Minibinder mutants against a bacterial heavy-metal-associated domain-containing protein

Target sequence: MNDTALKNKVIQTLLDIIPHLEIAHHIPGRIRLRISFSGIESLQGVDLGNHVNQIPGILSVRVNALALSAVVEYDPERLDPGLWEALAGLKDRPEQTKEVVDRLLALWG

Starting binder sequence: DPFIKSILEEWKKYLVQYKNGEMTQKELKKELRKLIKRLKKSDTQAARVVIHILEFLLKKKKIDAEKFIRFADQLIEAAN

The two are predicted to dock like this:
């Protein structure tokens, strides 16, 4: 898989999982996410941490499926905290998807 | 939680037996139903999550054993 295909796979994986997540707590550099029960069914066998960890600026991803939670730590100087809020809001504003995807792609460079 | 961890280890054992052809899919689903009954005696979020996953498996026509063995390992680690 070339670098472009890898980026697209990471982004598509992220877009597929976002509707199953809610931001429970967010400060610059650290996000706590709540995972829905339906998200557990959708994400069976999917390694969320493997795909998200490939995003530039991510420092760590810890998933606890039994607690329906995940914690993401990131570098706010590399990855704009507002980008996470924009991602979380896409279910309500799907017309903004291209803009958010372009912002994500810019992280690689 | 030792109870959840024990249930998850039994689930993994059955998945491995199914993968190896030592258990049919029908036999696997029978054992999953027994695990669900035991889990329903507990009123914890962890038990509800595992029940949800097992009930999802009961509805599938074909169970990808290797995928769910990896998922079971992740849940066992989370139960530590």
């Amino acid at each position: 898989m070339n670098d472009t295909a890898l980026k697209n796979k990471v982004i598509q994986t992220l877009l597929d999982i976002i509707p199953h997540l809610e931001i429970a707590h967010h400060i610059p550099g650290r996000i706590r996410l709540r995972i829905s029960f339906s998200g557990i069914e959708s994400l069976q066998g999917v390694d969320l941490g493997n795909h998200v960890n490939q995003i530039p600026g991510i420092l760590s991803v810890r998933v606890n499926a039994l607690a329906l939670s995940a914690v993401v730590e990131y570098d706010p100087e590399r990855l704009d905290p507002g980008l996470w809020e924009a991602l979380a809001g896409l279910k309500d504003r799907p017309e903004q998807t291209k803009e958010v995807v372009d912002r994500l792609l810019a992280l690689w460079g | 939680d030792p109870f959840i961890k024990s249930i998850l280890e039994e689930w993994k054992k059955y998945l491995v037996q199914y993968k190896n052809g030592e258990m049919t899919q029908k036999e696997l689903k029978k054992e999953l139903r027994k695990l669900i009954k035991r889990l329903k005696k507990s009123d914890t979020q962890a038990a509800r999550v595992v029940i949800h996953i097992l009930e999802f498996l009961l509805k599938k026509k074909k169970i990808d054993a290797e995928k769910f063995i990896r998922f079971a390992d992740q849940l066992i680690e989370a139960a530590n």

All structures and binding outcomes here came from a structure prediction model, and none was measured experimentally.

The mutant V49->P/K60->Y came out far behind the starting binder in the prediction. V49, in the binder's third helix, had sat against a hydrophobic patch formed by the target's F37, I40, L66 and L68, while K60, in a loop, had no lasting contact. The model could not place the mutant reliably. Proline probably disrupted the helix at this patch, although the two mutations were not separated.

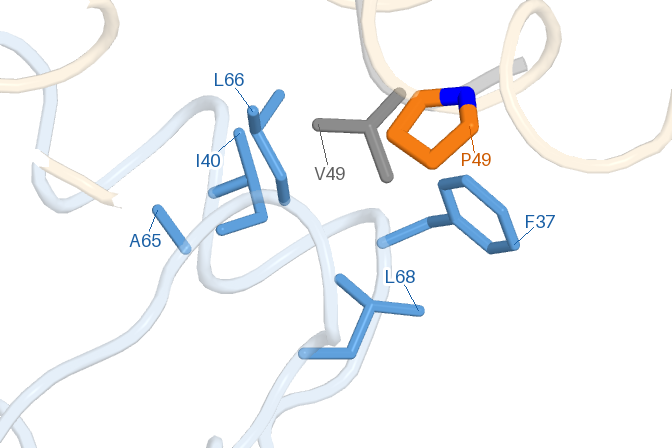
V49->P laid onto the starting pose near target F37, I40, L66 and L68, with the old side chain gray, the new one orange and target residues blue. Here and below, any dashes link polar atoms that lie close in one sampled model; only those that persist from model to model count as bonds in the text.

With F56->N/A78->N, predicted affinity was higher. In the third helix, F56 had rested against the target's E41 and Q44, and N56 hydrogen-bonded to E41. In the fourth helix, A78 had touched target N64 and L66, and N78 stayed against N64 while bonding to the backbone of V63. Both amides found polar partners that the old side chains could not hydrogen-bond to, so either may have contributed. This mutant became the parent sequence.

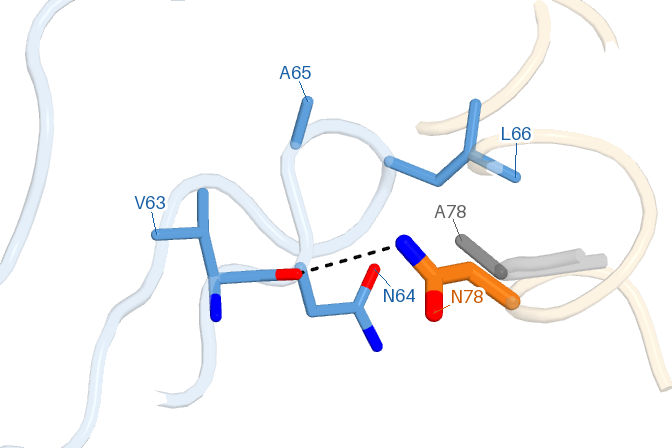
A78->N with target V63, N64, A65 and L66.

V50->L/I53->R fell far behind the parent sequence in the prediction. In the third helix, V50 had only grazed the target's L66, and I53 had leaned on its I40. No dependable pose emerged. A long, charged arginine plausibly fitted poorly beside I40, but the larger leucine could also have interfered.

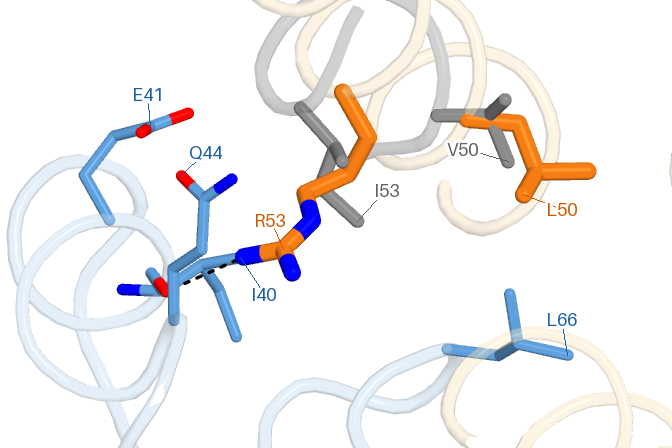
V50->L/I53->R with target I40, E41, Q44 and L66.

Predicted affinity was lower for F71->Y/Q74->E, both in the fourth helix. F71 had lain against the target's L43 and Q44, whereas Y71 kept only Q44. Position 74 made no regular contact in either form. The added hydroxyl may have drawn the ring away from the nonpolar L43, though an effect of the new charge at 74 could not be excluded.

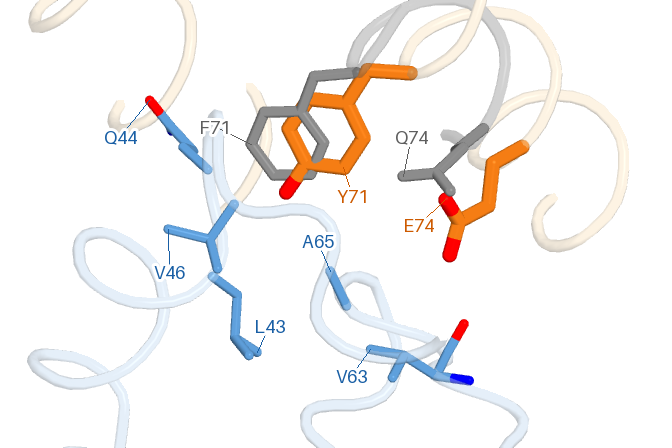
F71->Y/Q74->E with target L43, Q44, V46, V63 and A65.

For V49->L/N78->W, predicted affinity was much lower, and the binder's placement became uncertain. Leucine enlarged the side chain facing the target's hydrophobic patch, and tryptophan replaced the amide bonded to the backbone of target V63. Crowding at either site, or loss of that bond, could have been responsible.

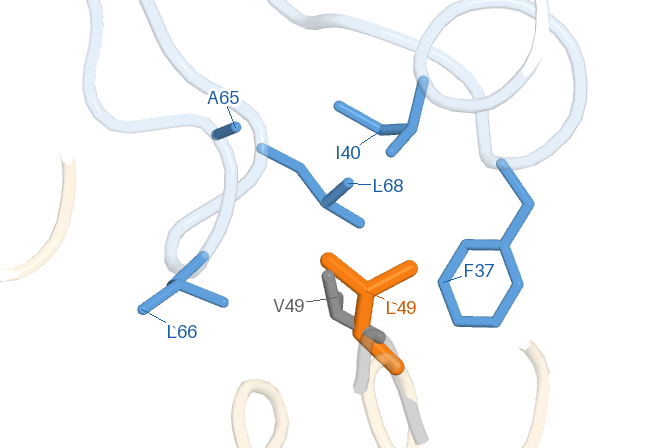
V49->L with target F37, I40, A65, L66 and L68.

The single mutation H52->M came out behind in the prediction. In the parent sequence, this third-helix histidine touched the target's F37 and I40 and hydrogen-bonded to the F37 backbone. Methionine reached F37, I40 and E41 but could not donate that bond. The binder's V49 also lost touch with I40, and its N56 no longer bonded to E41. In this setting, the extra nonpolar surface apparently did not make up for those losses.

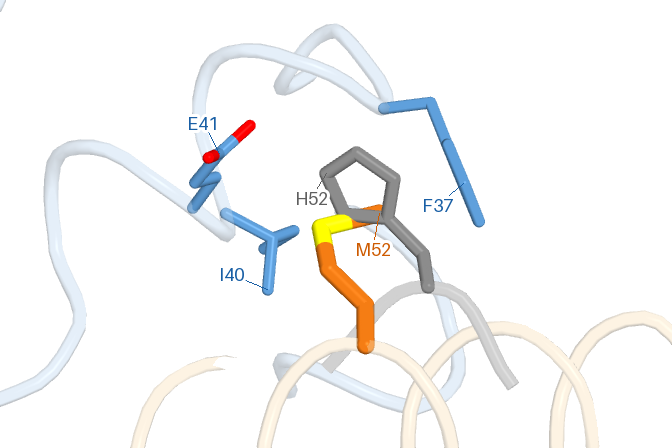
H52->M with target F37, I40 and E41.

I53->K/A79->E gave a much lower predicted affinity. I53 had contacted the target's I40, and A79, near the end of the fourth helix, had just brushed its L66. The mutant had no trustworthy pose. Both mutations put charge beside hydrophobic target residues, and the result echoed the arginine mutant at 53, although neither basic residue was tried alone.

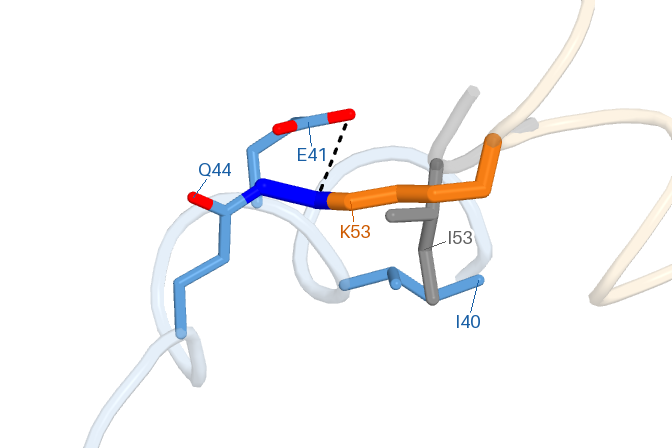
I53->K with target I40, E41 and Q44.

The prediction put V49->L/Q74->N far behind the parent sequence. Again the model found no convincing way to dock a binder carrying L49. Since Q74 had no persistent target contact, leucine was the likelier cause. The space among the target's F37, I40, L66 and L68 seemed to suit the compact, branched valine, with hydrophobicity alone not being enough.

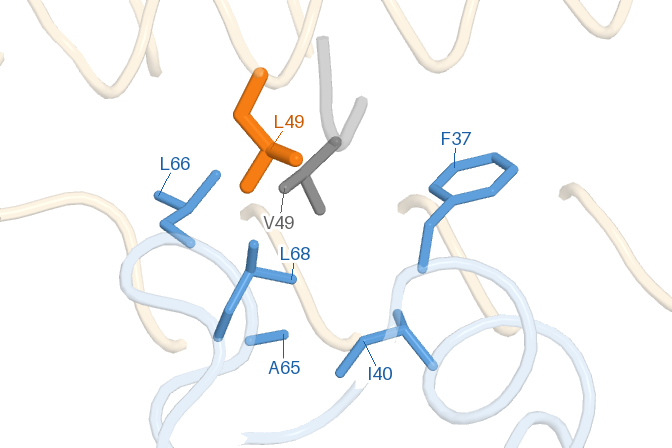
V49->L with target F37, I40, A65, L66 and L68.

I53->T came out ahead in the prediction. Where isoleucine had pressed against the target's I40, the smaller threonine only skimmed I40 and Q44. Elsewhere, the binder's H52 gained a hydrogen bond to target E41, and its F71 and L75 both reached target A65, while N56 lost its close packing with E41. Less bulk at 53 may have let the two helices settle better, which would also fit the results with the longer arginine and lysine. T53 joined N56 and N78 in the parent sequence.

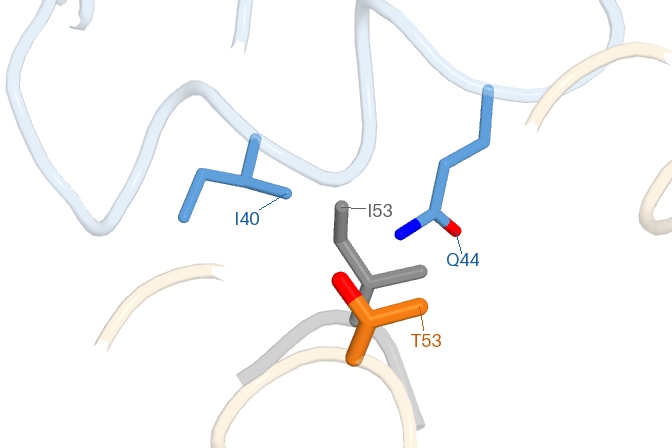
I53->T with target I40 and Q44.

Predicted affinity dropped sharply with Q45->Y. Q45, early in the third helix, had hydrogen-bonded to the backbone of the target's A67 and lain against its L68. The mutant could not be positioned with confidence, suggesting that a bulky, rigid ring was a poor substitute for a flexible amide there.

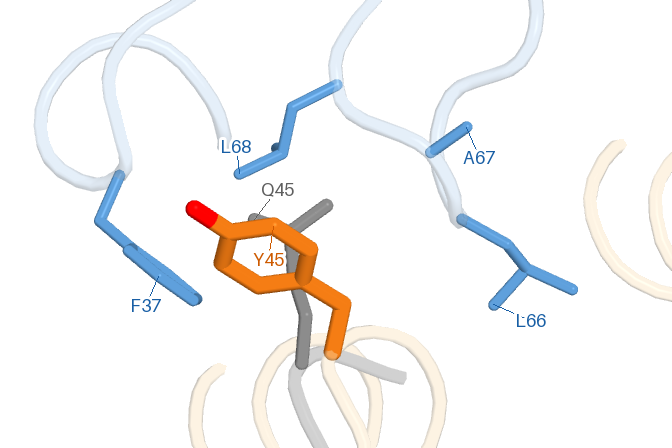
Q45->Y with target F37, L66, A67 and L68.

Q45->K/H52->F finished about level with the parent sequence in the prediction. K45 lay along the target's A67 and L68 without the backbone hydrogen bond. F52 kept histidine's contacts with target F37 and I40 but lost both the contact and the bond with E41. Those bonds therefore seemed dispensable in this combination, perhaps because nonpolar packing compensated. The parent sequence was retained.

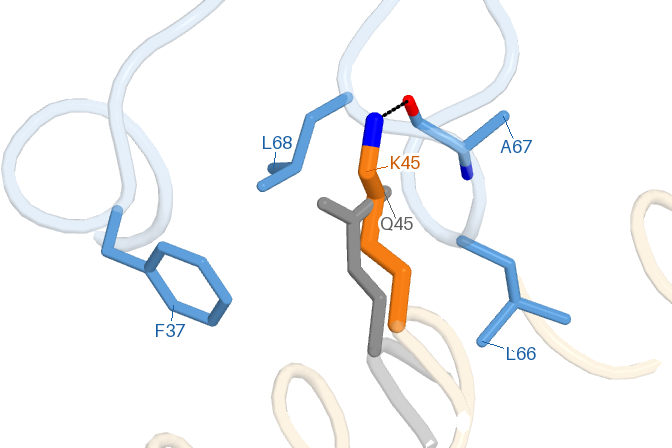
Q45->K with target F37, L66, A67 and L68.

Q45->Y/H52->M came out well behind in the prediction, by a large margin. It removed the side chains that hydrogen-bonded to the target's A67 backbone and to E41, and no reliable pose remained. Tyrosine alone had had a similar effect, so little could be learned about methionine.

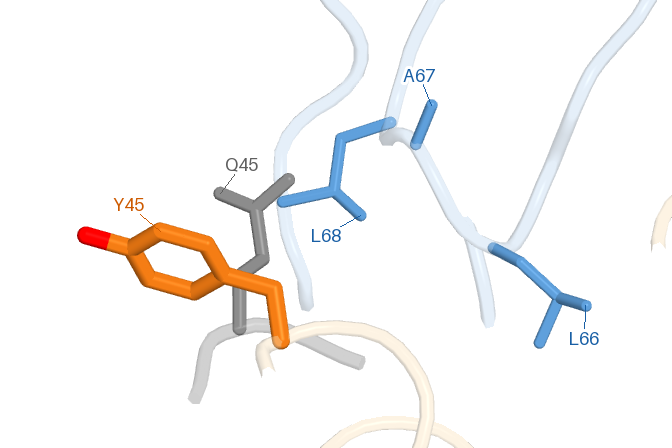
Q45->Y with target L66, A67 and L68.

Predicted affinity was also far lower for P2->R/Q45->Y. Position 2, in the first helix, made no sustained contact before or after. This time a pose was obtained, with Y45 against the target's F37, A67 and L68, but the bond to the A67 backbone was gone, as was the one from binder H52 to target E41. Because the K45/F52 mutant had tolerated losing both, the ring's shape seemed a better explanation than the missing bonds alone.

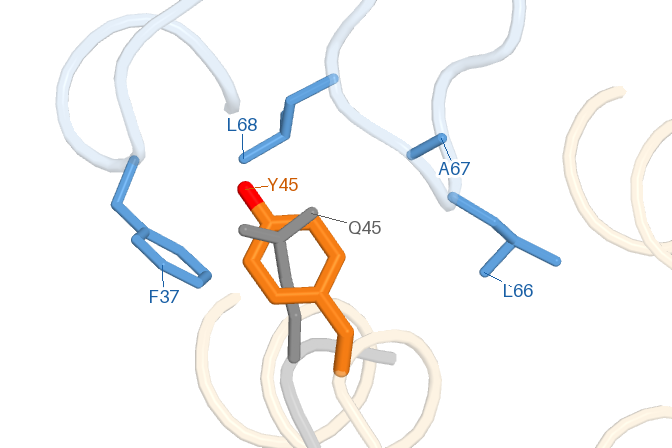
Q45->Y with target F37, L66, A67 and L68.

K67->H lowered the predicted affinity. This fourth-helix lysine had stretched along the target's Q44 and G45, and histidine touched only Q44. The shorter side chain probably lacked the reach to cover both, and its weaker positive charge may also have mattered.

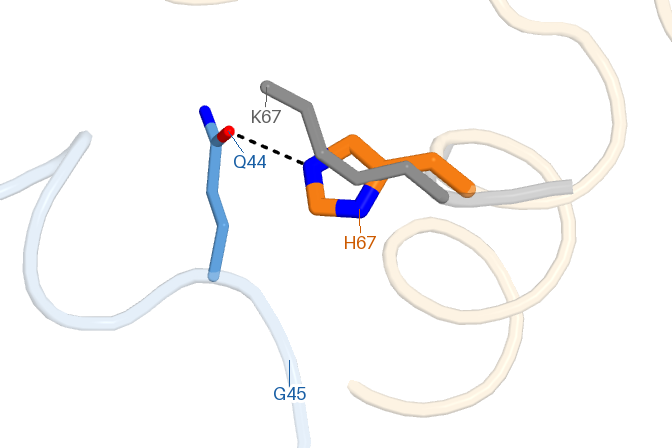
K67->H with target Q44 and G45.

H52->M/F68->Q came out ahead of the parent sequence in the prediction. M52 touched only the target's I40, giving up histidine's contacts with F37 and E41. In the fourth helix, F68 had merely rested on target Q44, whereas Q68 hydrogen-bonded to it. The binder's T53 now packed against Q44 and bonded to it through its own backbone, and Q45 gained a bond to the target's L66 backbone. Meanwhile, binder N56 lost its bond to E41, and K67 left Q44. Better polar pairing around Q44 was a plausible explanation. M52 alone had come out behind, but that was before T53 was introduced, and Q68 was never tried alone, so the gain could not be assigned to either. Both mutations entered the parent sequence.

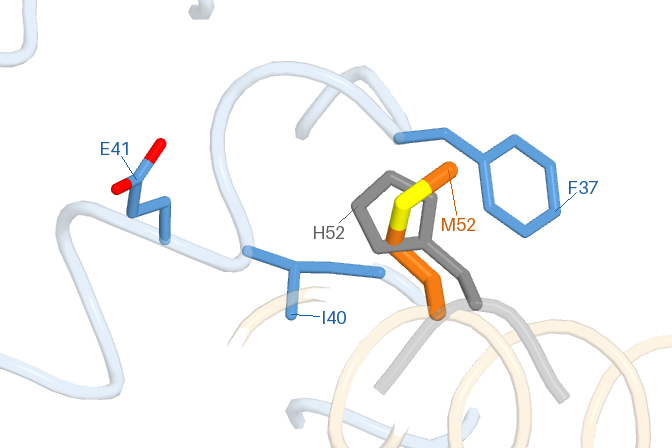
H52->M with target F37, I40 and E41.

With F71->S, predicted affinity was much lower. The phenylalanine ring had spanned the target's L43, Q44 and A65, and without it the model settled on no credible pose. Serine was presumably too small and polar to cover that surface. Together with the tyrosine mutant, this pointed to a preference for a large, fully nonpolar side chain at 71.

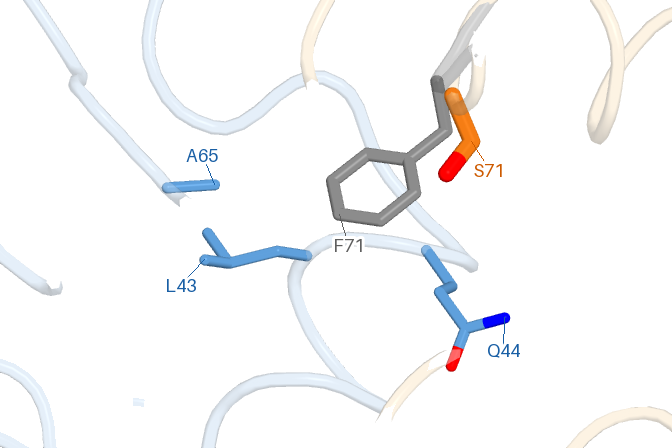
F71->S laid onto the parent sequence's pose, with target L43, Q44 and A65.

The best design overall carried H52->M/I53->T/F56->N/F68->Q/A78->N. It came out far ahead of the starting binder in the prediction, and its interface was modelled with confidence.

Final binder sequence: DPFIKSILEEWKKYLVQYKNGEMTQKELKKELRKLIKRLKKSDTQAARVVIMTLENLLKKKKIDAEKQIRFADQLIENAN

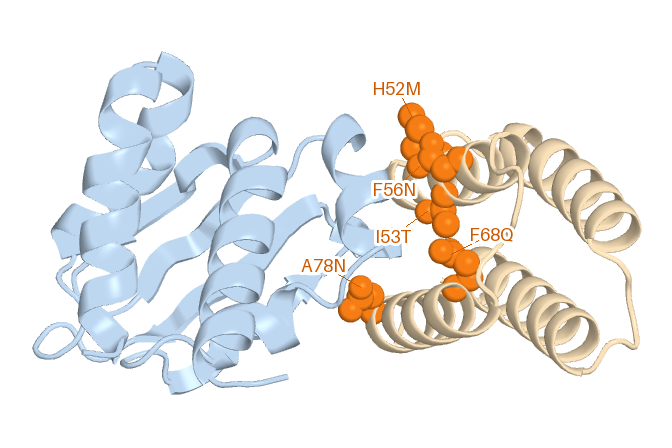
The whole final complex, with the target pale blue, the binder pale orange and the side chains that differ from the start as orange spheres.

Overall, the predictions favored a closely fitted nonpolar core on the binder's third and fourth helices. Compact V49 met the target's F37, I40, L66 and L68, and aromatic F71 covered L43, Q44 and A65. Around them, binder R48 lay against F37, M52 against I40, and L75 against A65 and L66. The preference at 52 appeared to depend on the rest of the sequence.

Beside that core, the predictions favored small or flexible polar side chains. The target's Q44 was a hub, hydrogen-bonding with the binder's N56, Q68 and T53 backbone, while binder R70 bonded to its backbone. Binder Q45 bonded to the target backbone at L66 and A67, and N78 did so at V63 and A65. Binder K60 formed a salt bridge with target E41, and lysine was preferred to histidine at 67. The substitutions to avoid, according to the predictions, were tyrosine at 45 and serine at 71. Mutants with proline or leucine at 49, long basic residues at 53, tyrosine at 71 or tryptophan at 78 were also disfavored, although each carried a second mutation.